Student: Acyl carrier protein from bacteria presents a mostly helical site where acidic side chains, lysines and hydrophobic patches lie close together. How can a nanobody satisfy both kinds of charge and still cover the greasy parts?

The target sequence: MQKDEILKRMQEMMEELFDIEKEKVTLDAKLYEDLDLDSIDAIDLVVQIQKETKIKVQPEDFKNVRTVADVVDAVYKLTSNESK

The starting nanobody: QGQLVESGGGLVQPGGSLRLSCADAGDISSAYYVAWYRQAPGKERELVARIRFDGRIIYADFVKGRFTISRDNAKSTLYLQMNSLKPEDTAMYYCARNDLYEYLDYEEYWGQGTRVTVSA

In silico complex, binder last:
């Protein structure tokens, strides 16, 4: 998937999972500080990413994720490594 | 495992009400989340509502206050109260649960569905 497509899907996911307006889900948005996610919400997000990509996520895949851009990059790497 | 059996579907007129039930043979209180999904003919399956283990509830935008999801842990049953039903609510309705284990291992279980038809 391209990063623009990943961002769009992430905006949909944030609205569906957390009732966060798509307009707030920008690449610069900080997950905890700007979007008010907590650690349980972060688990929900990762579980949903596993469901949609069908790729098992390891803790190190999201180790330093702080922003929406960081999530987009992590998903991009996961989907690029698992595709043929 | 995860044996989910939906019931309560049927034919109803526009504006009518139905209450769907989902009996969980396991312990519904141990689920990470429980949810109702629906799938209309020719469309993709979509979330209707879900309850997360900590009690947080999310409704799809199209619900607009017409449906209420709830659970009864003692009876191990998930419910969907559907009011003000519209023809576009016609679909197969599925109960789902998600169990989350260590290291983000999850299992997803689905019922076989109950049909809801809303027509004049």
């Amino acid at each position: 998937m391209q990063k623009d497509e990943i961002l769009k899907r992430m905006q949909e996911m944030m609205e569906e999972l957390f009732d966060i307006e798509k307009e707030k889900v920008t690449l610069d948005a900080k997950l905890y500080e700007d979007l008010d996610l907590d650690s349980i919400d972060a688990i929900d997000l990762v579980v949903q990413i596993q469901k949609e990509t069908k790729i098992k996520v390891q803790p190190e895949d999201f180790k330093n994720v702080r922003t929406v851009a960081d999530v987009v990059d992590a998903v991009y790497k996961l989907t690029s490594n698992e595709s043929k | 495992q995860g044996q989910l059996v939906e019931s309560g579907g049927g034919l109803v007129q526009p504006g009518g009400s139905l209450r769907l039930s989902c009996a969980d043979a396991g312990d519904i209180s141990s689920a990470y989340y429980v949810a109702w999904y629906r799938q209309a003919p020719g469309k993709e399956r979509e979330l209707v509502a879900r309850i997360r283990f900590d009690g947080r509830i999310i409704y799809a935008d199209f619900v607009k206050g017409r449906f209420t999801i709830s659970r009864d842990n003692a009876k191990s049953t998930l419910y969907l109260q559907m009011n003000s039903l519209k023809p576009e609510d016609t679909a197969m309705y599925y109960c789902a649960r998600n169990d989350l284990y260590e290291y983000l291992d999850y299992e997803e279980y689905w019922g076989q569905g109950t049909r809801v038809t809303v027509s004049a």

Tutor: We can compare each variant with the working design, meaning the best one so far. All structures and binding effects here are computed, not measured. Numbering runs sequentially along each chain and follows no antibody scheme.

Student: In the binder's CDR3, L104 rests against target V46 and makes backbone hydrogen bonds to Q50 and K56. What does L104->T do?

Tutor: It is predicted to be harmless but no better, so leucine stays. Threonine touches target V46 and V47 and adds a hydrogen bond to Q50, while the backbone bond to K56 goes, as does binder L100's contact with V47. These changes may cancel.

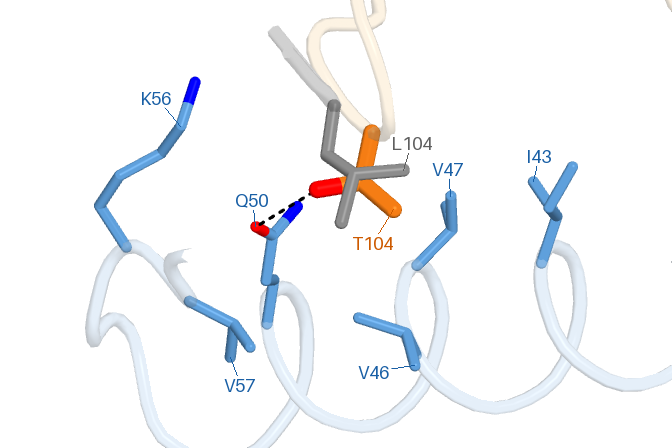
L104->T beside target I43, V46, V47, Q50, K56 and V57, with the old side chain gray, the new one orange and target residues blue. The close-ups each come from a single predicted structure, whose polar contacts are dashed; only those that persist from model to model count as bonds in the text.

Student: Binder Y33, in CDR1, hydrogen-bonds to target K51. What about Y33->F?

Tutor: No real change is predicted, and tyrosine is kept. Phenylalanine lacks the hydroxyl for that bond, but its placement is too uncertain for contacts to explain the result.

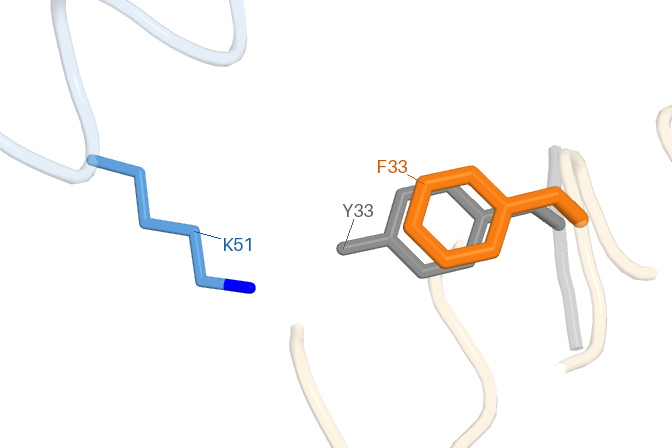
Y33->F beside target K51.

Student: L100 in the binder's CDR3 lies against target V47. How does L100->D fare?

Tutor: That mutation is expected to hurt and is dropped. The aspartate cannot be placed reliably, though a charge would plausibly be costly beside a hydrophobic valine.

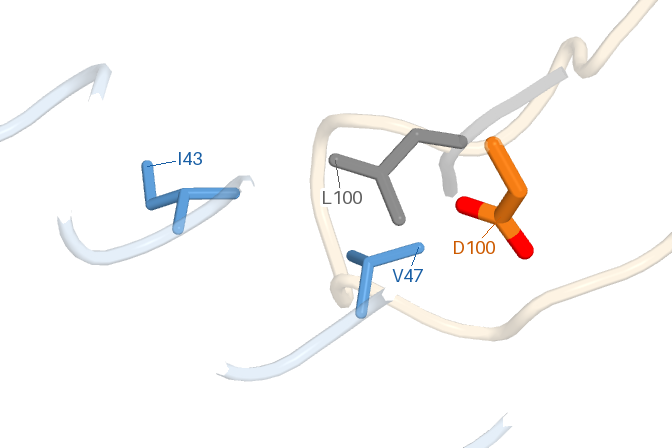
L100->D laid onto the earlier design's pose, with target I43 and V47.

Student: Binder N98, also in CDR3, only grazes target K51. And N98->L?

Tutor: A predicted gain, and this variant becomes the working design. Leucine settles against target V47, probably giving that nonpolar surface a better partner than a polar amide could be.

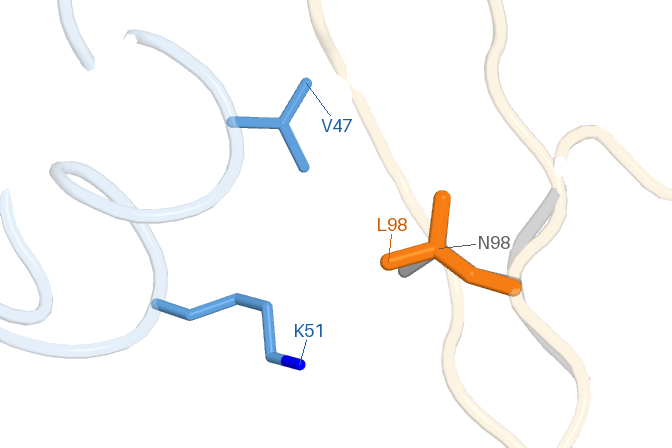
N98->L with target V47 and K51.

Student: Y32 in the binder's CDR1 both leans on target D44 and hydrogen-bonds to it. What happens with Y32->S?

Tutor: It is predicted to be harmful, so it is not kept. Serine finds no stable contact and the binder shifts. Binder R52 and R56 gain salt bridges to target D38, but R52 loses target D44, Y33 loses its bond to target K51, and L98 leaves target V47. The large ring may help hold the binder in position.

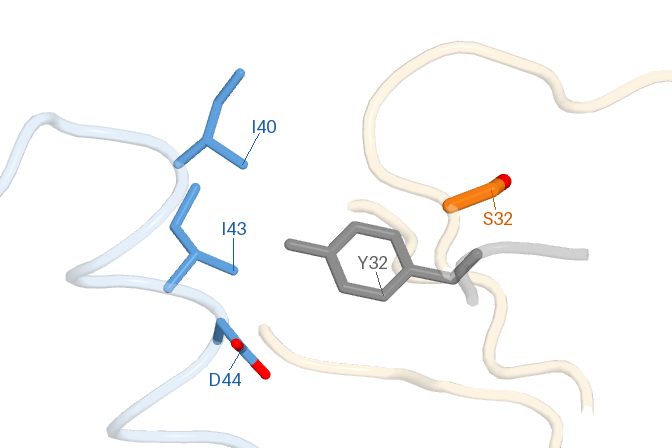
Y32->S with target I40, I43 and D44.

Student: Binder S29, in the same loop, has no lasting contact with the target. Does S29->F change anything?

Tutor: The prediction is essentially unchanged, and serine remains. Phenylalanine makes no lasting contact either, presumably because this position is too far from the target.

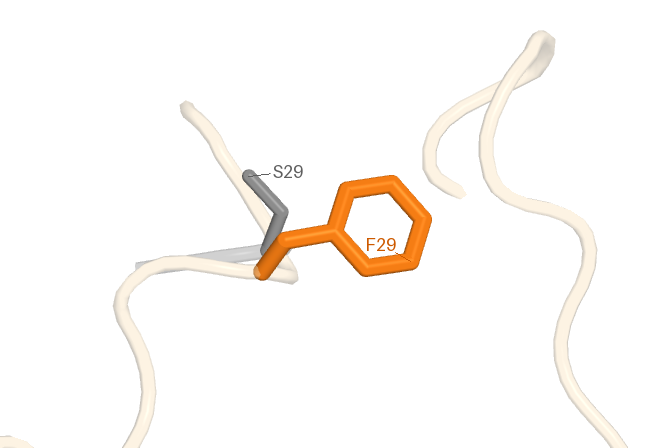
S29->F, with no target residue near enough to draw.

Student: In the binder's CDR2, R56 forms a salt bridge with target D41. What of R56->F?

Tutor: It is expected to be neutral, so arginine stays. The ring meets target F18, and binder I58 reaches target D19. New packing may make up for the lost charge pair.

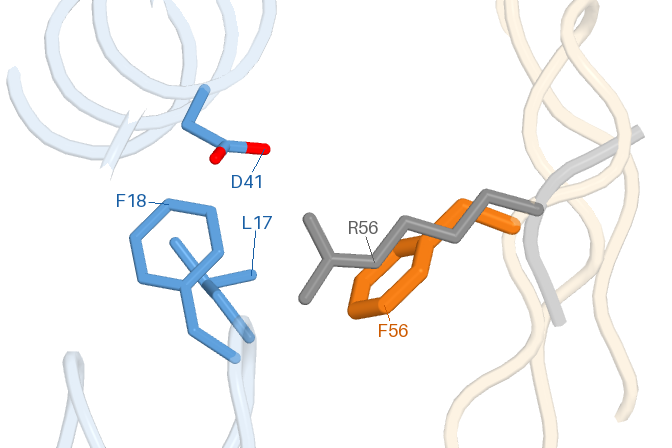
R56->F with target L17, F18 and D41.

Student: Binder E102 sits in CDR3 without a steady partner on the target. What does E102->D bring?

Tutor: Neither a predicted gain nor a loss, and it is not adopted. Aspartate also lacks a partner. Binder Y103 picks up a contact with target P59, apparently worth little.

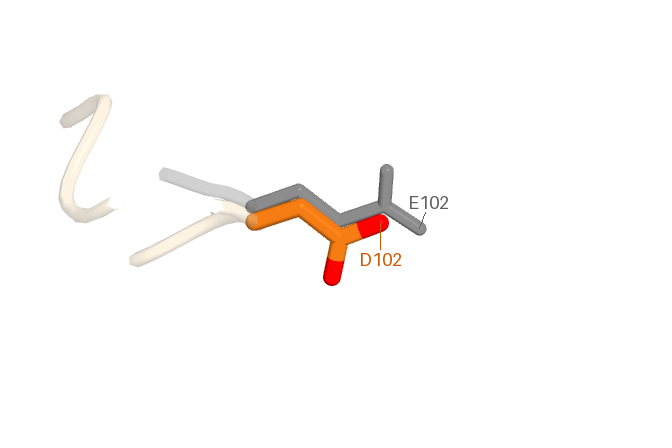
E102->D, with no target residue within drawing range.

Student: And E102->G, removing that unpartnered side chain altogether?

Tutor: It is predicted to be harmless, with no benefit, so glutamate remains. Glycine makes no steady contact, binder Y103 touches target Q58 and P59, and the binder's framework D61 comes near the like-charged target E15. Both variants suggest that the side chain at 102 contributes little.

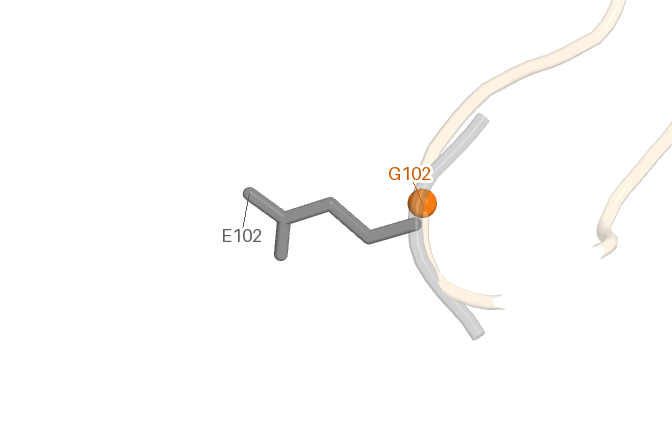
E102->G, with no target residue close enough to show.

Student: Back at binder Y32, with its packing and hydrogen bond to target D44, how does Y32->F do?

Tutor: It is expected to help greatly, and it joins L98 in the working design. The ring still lies against target D44, without the hydrogen bond. Binder R56 gains contact with target F18, binder L104 leaves target V46, and binder D61 nears target E15. Since serine is a predicted loss here, the position seems to favor a ring without a hydroxyl. Perhaps burying the hydroxyl costs more than its bond repays, but the contacts do not explain so large a gain.

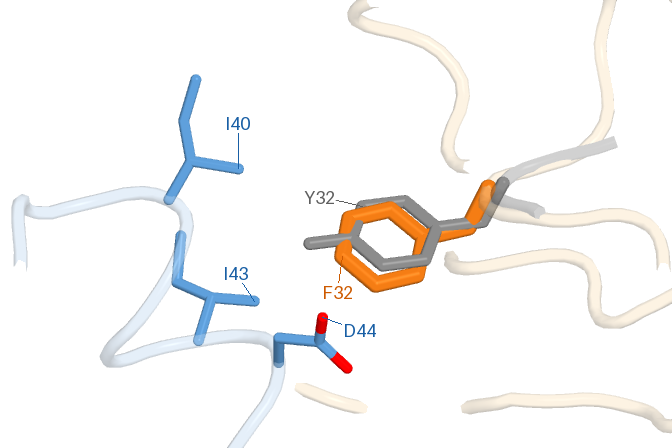
Y32->F with target I40, I43 and D44.

Student: R52 in the binder's CDR2 touches target I40 and forms salt bridges with D41 and D44. What about R52->Y?

Tutor: A large predicted loss, so arginine is retained. Tyrosine touches and hydrogen-bonds to target D44, but the salt bridges and the I40 contact go, and binder R56 loses its hold on target F18. A neutral ring probably cannot replace a positive charge between these carboxylates.

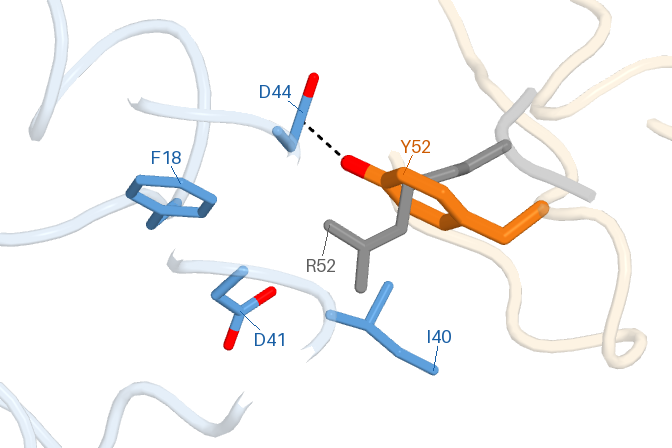
R52->Y with target F18, I40, D41 and D44.

Student: Binder E108, in CDR3, has a salt bridge to target K51. What follows from E108->Y?

Tutor: This is expected to hurt badly and is discarded. Tyrosine lies against target K51, while binder F32 and L104 gain contacts with target I43 and V46, respectively. The extra packing seems a poor substitute for pairing the lysine's charge.

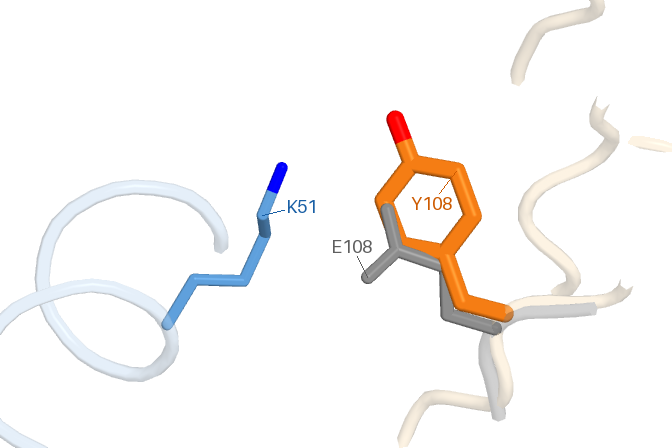
E108->Y beside target K51.

Student: Nearby, binder D105 makes a salt bridge with target K56. And D105->N?

Tutor: Predicted binding is about the same, and aspartate stays. Asparagine only brushes target K56, and binder L104 loses its backbone bond to that residue. This charge pair may be worth little because water competes well for a lysine on a loop.

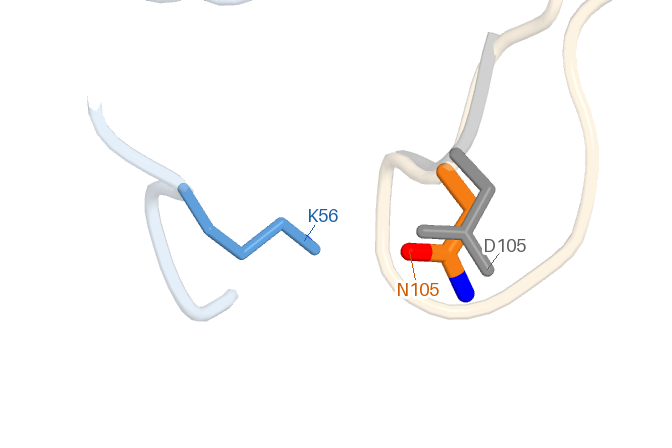
D105->N beside target K56.

Student: D54 in the binder's CDR2 just skims target I40. How does D54->A turn out?

Tutor: It is predicted to be harmful and is left out. Alanine skims I40 too, and binder R52 adds packing against target D41 and D44, but binder R56 loses its hydrogen bond to the backbone of target F18. The aspartate might organize the neighboring arginines, although its own target contact explains nothing.

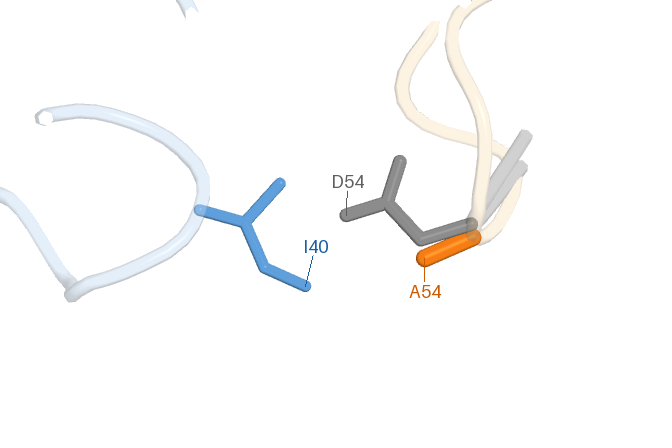
D54->A beside target I40.

Student: Its neighbor, binder F53, rests on target I40. What does F53->M do?

Tutor: It is expected neither to help nor to hurt, so phenylalanine is kept. Methionine has no stable target contact, but binder D54 now sits against target I40, near the like-charged D38, and binder R52 presses on target D41. The neighbors may compensate for the ring.

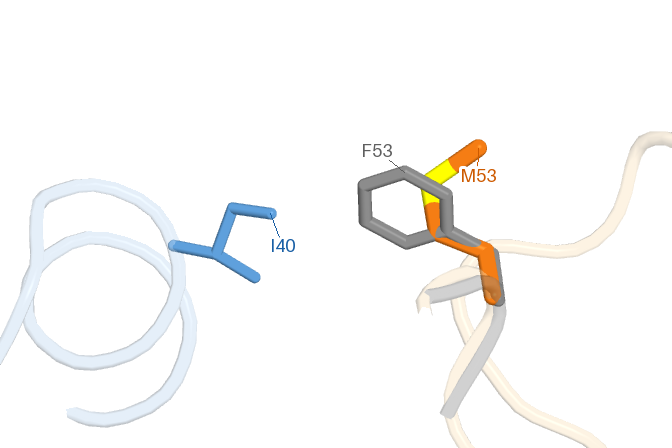
F53->M beside target I40.

Student: In the working design, binder L104 has backbone hydrogen bonds to target Q50 and K56. What about L104->I?

Tutor: The predictions are about level, and leucine remains. Isoleucine touches target V46 and V57 and keeps the Q50 bond, but both it and binder Y103 lack the backbone bonds to target K56. As with threonine, added packing seems to trade against backbone bonding.

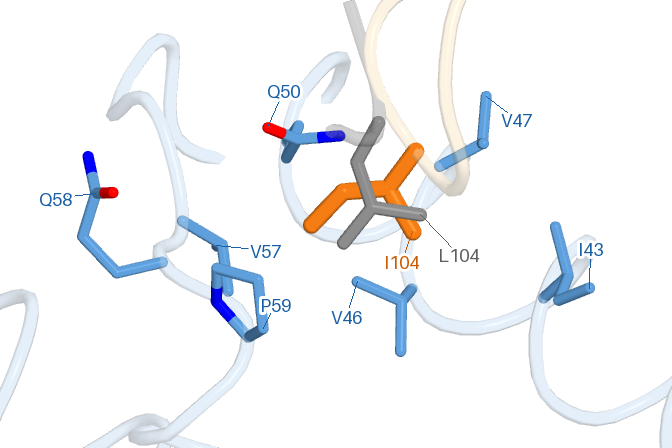
L104->I among target I43, V46, V47, Q50, V57, Q58 and P59.

Student: Returning to binder E108 and its salt bridge with target K51, what does E108->P give?

Tutor: A large predicted loss, so glutamate stays. Proline has no steady contact, binder Y33 and L104 lose their bonds to target K51 and K56, respectively, and binder L98 leaves target V47. Proline may distort the loop, but the missing negative charge is the likely cause it shares with tyrosine.

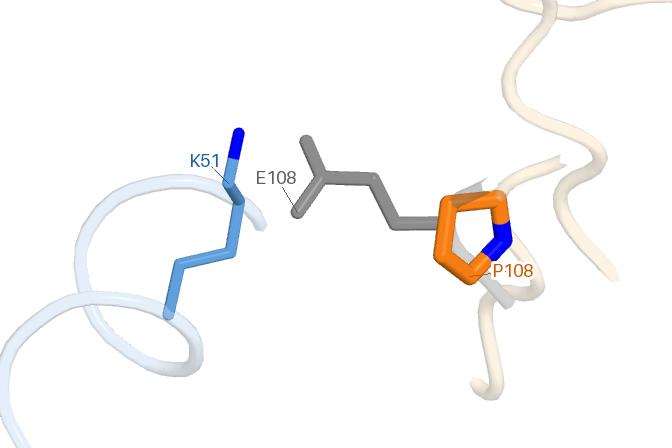
E108->P beside target K51.

Student: Which design is best overall?

Tutor: The one carrying Y32->F + N98->L, a large predicted gain over the start, with an interface modelled at moderate confidence.

Its sequence: QGQLVESGGGLVQPGGSLRLSCADAGDISSAFYVAWYRQAPGKERELVARIRFDGRIIYADFVKGRFTISRDNAKSTLYLQMNSLKPEDTAMYYCARLDLYEYLDYEEYWGQGTRVTVSA

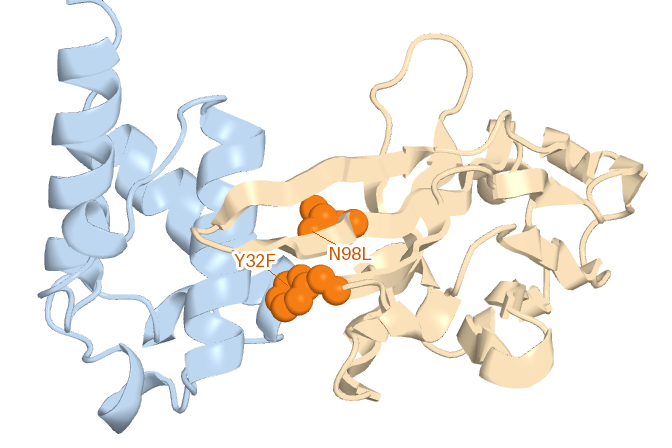
The whole final complex, with the target pale blue, the binder pale orange and the side chains that differ from the start as orange spheres.

Student: So what does this target want from a binder?

Tutor: The predictions favor specific charge pairs with nonpolar packing beside them. On the binder, that means arginine at 52 facing target D41 and D44, and glutamate at 108 facing target K51. They also favor phenylalanine at 32 against target D44, leucine at 98 against target V47, and keeping aspartate at 54. Binder R50 pairs with target D44 too, though no variant tests it.

Binder positions 29, 33, 53, 56, 102, 104 and 105 tolerate the substitutions tried without a predicted gain, so not every salt bridge appears to matter equally. The predictions argue against shrinking 32 to serine, putting an acid at 100, and above all giving up the charge at 52 or 108, even for a side chain that still touches the target.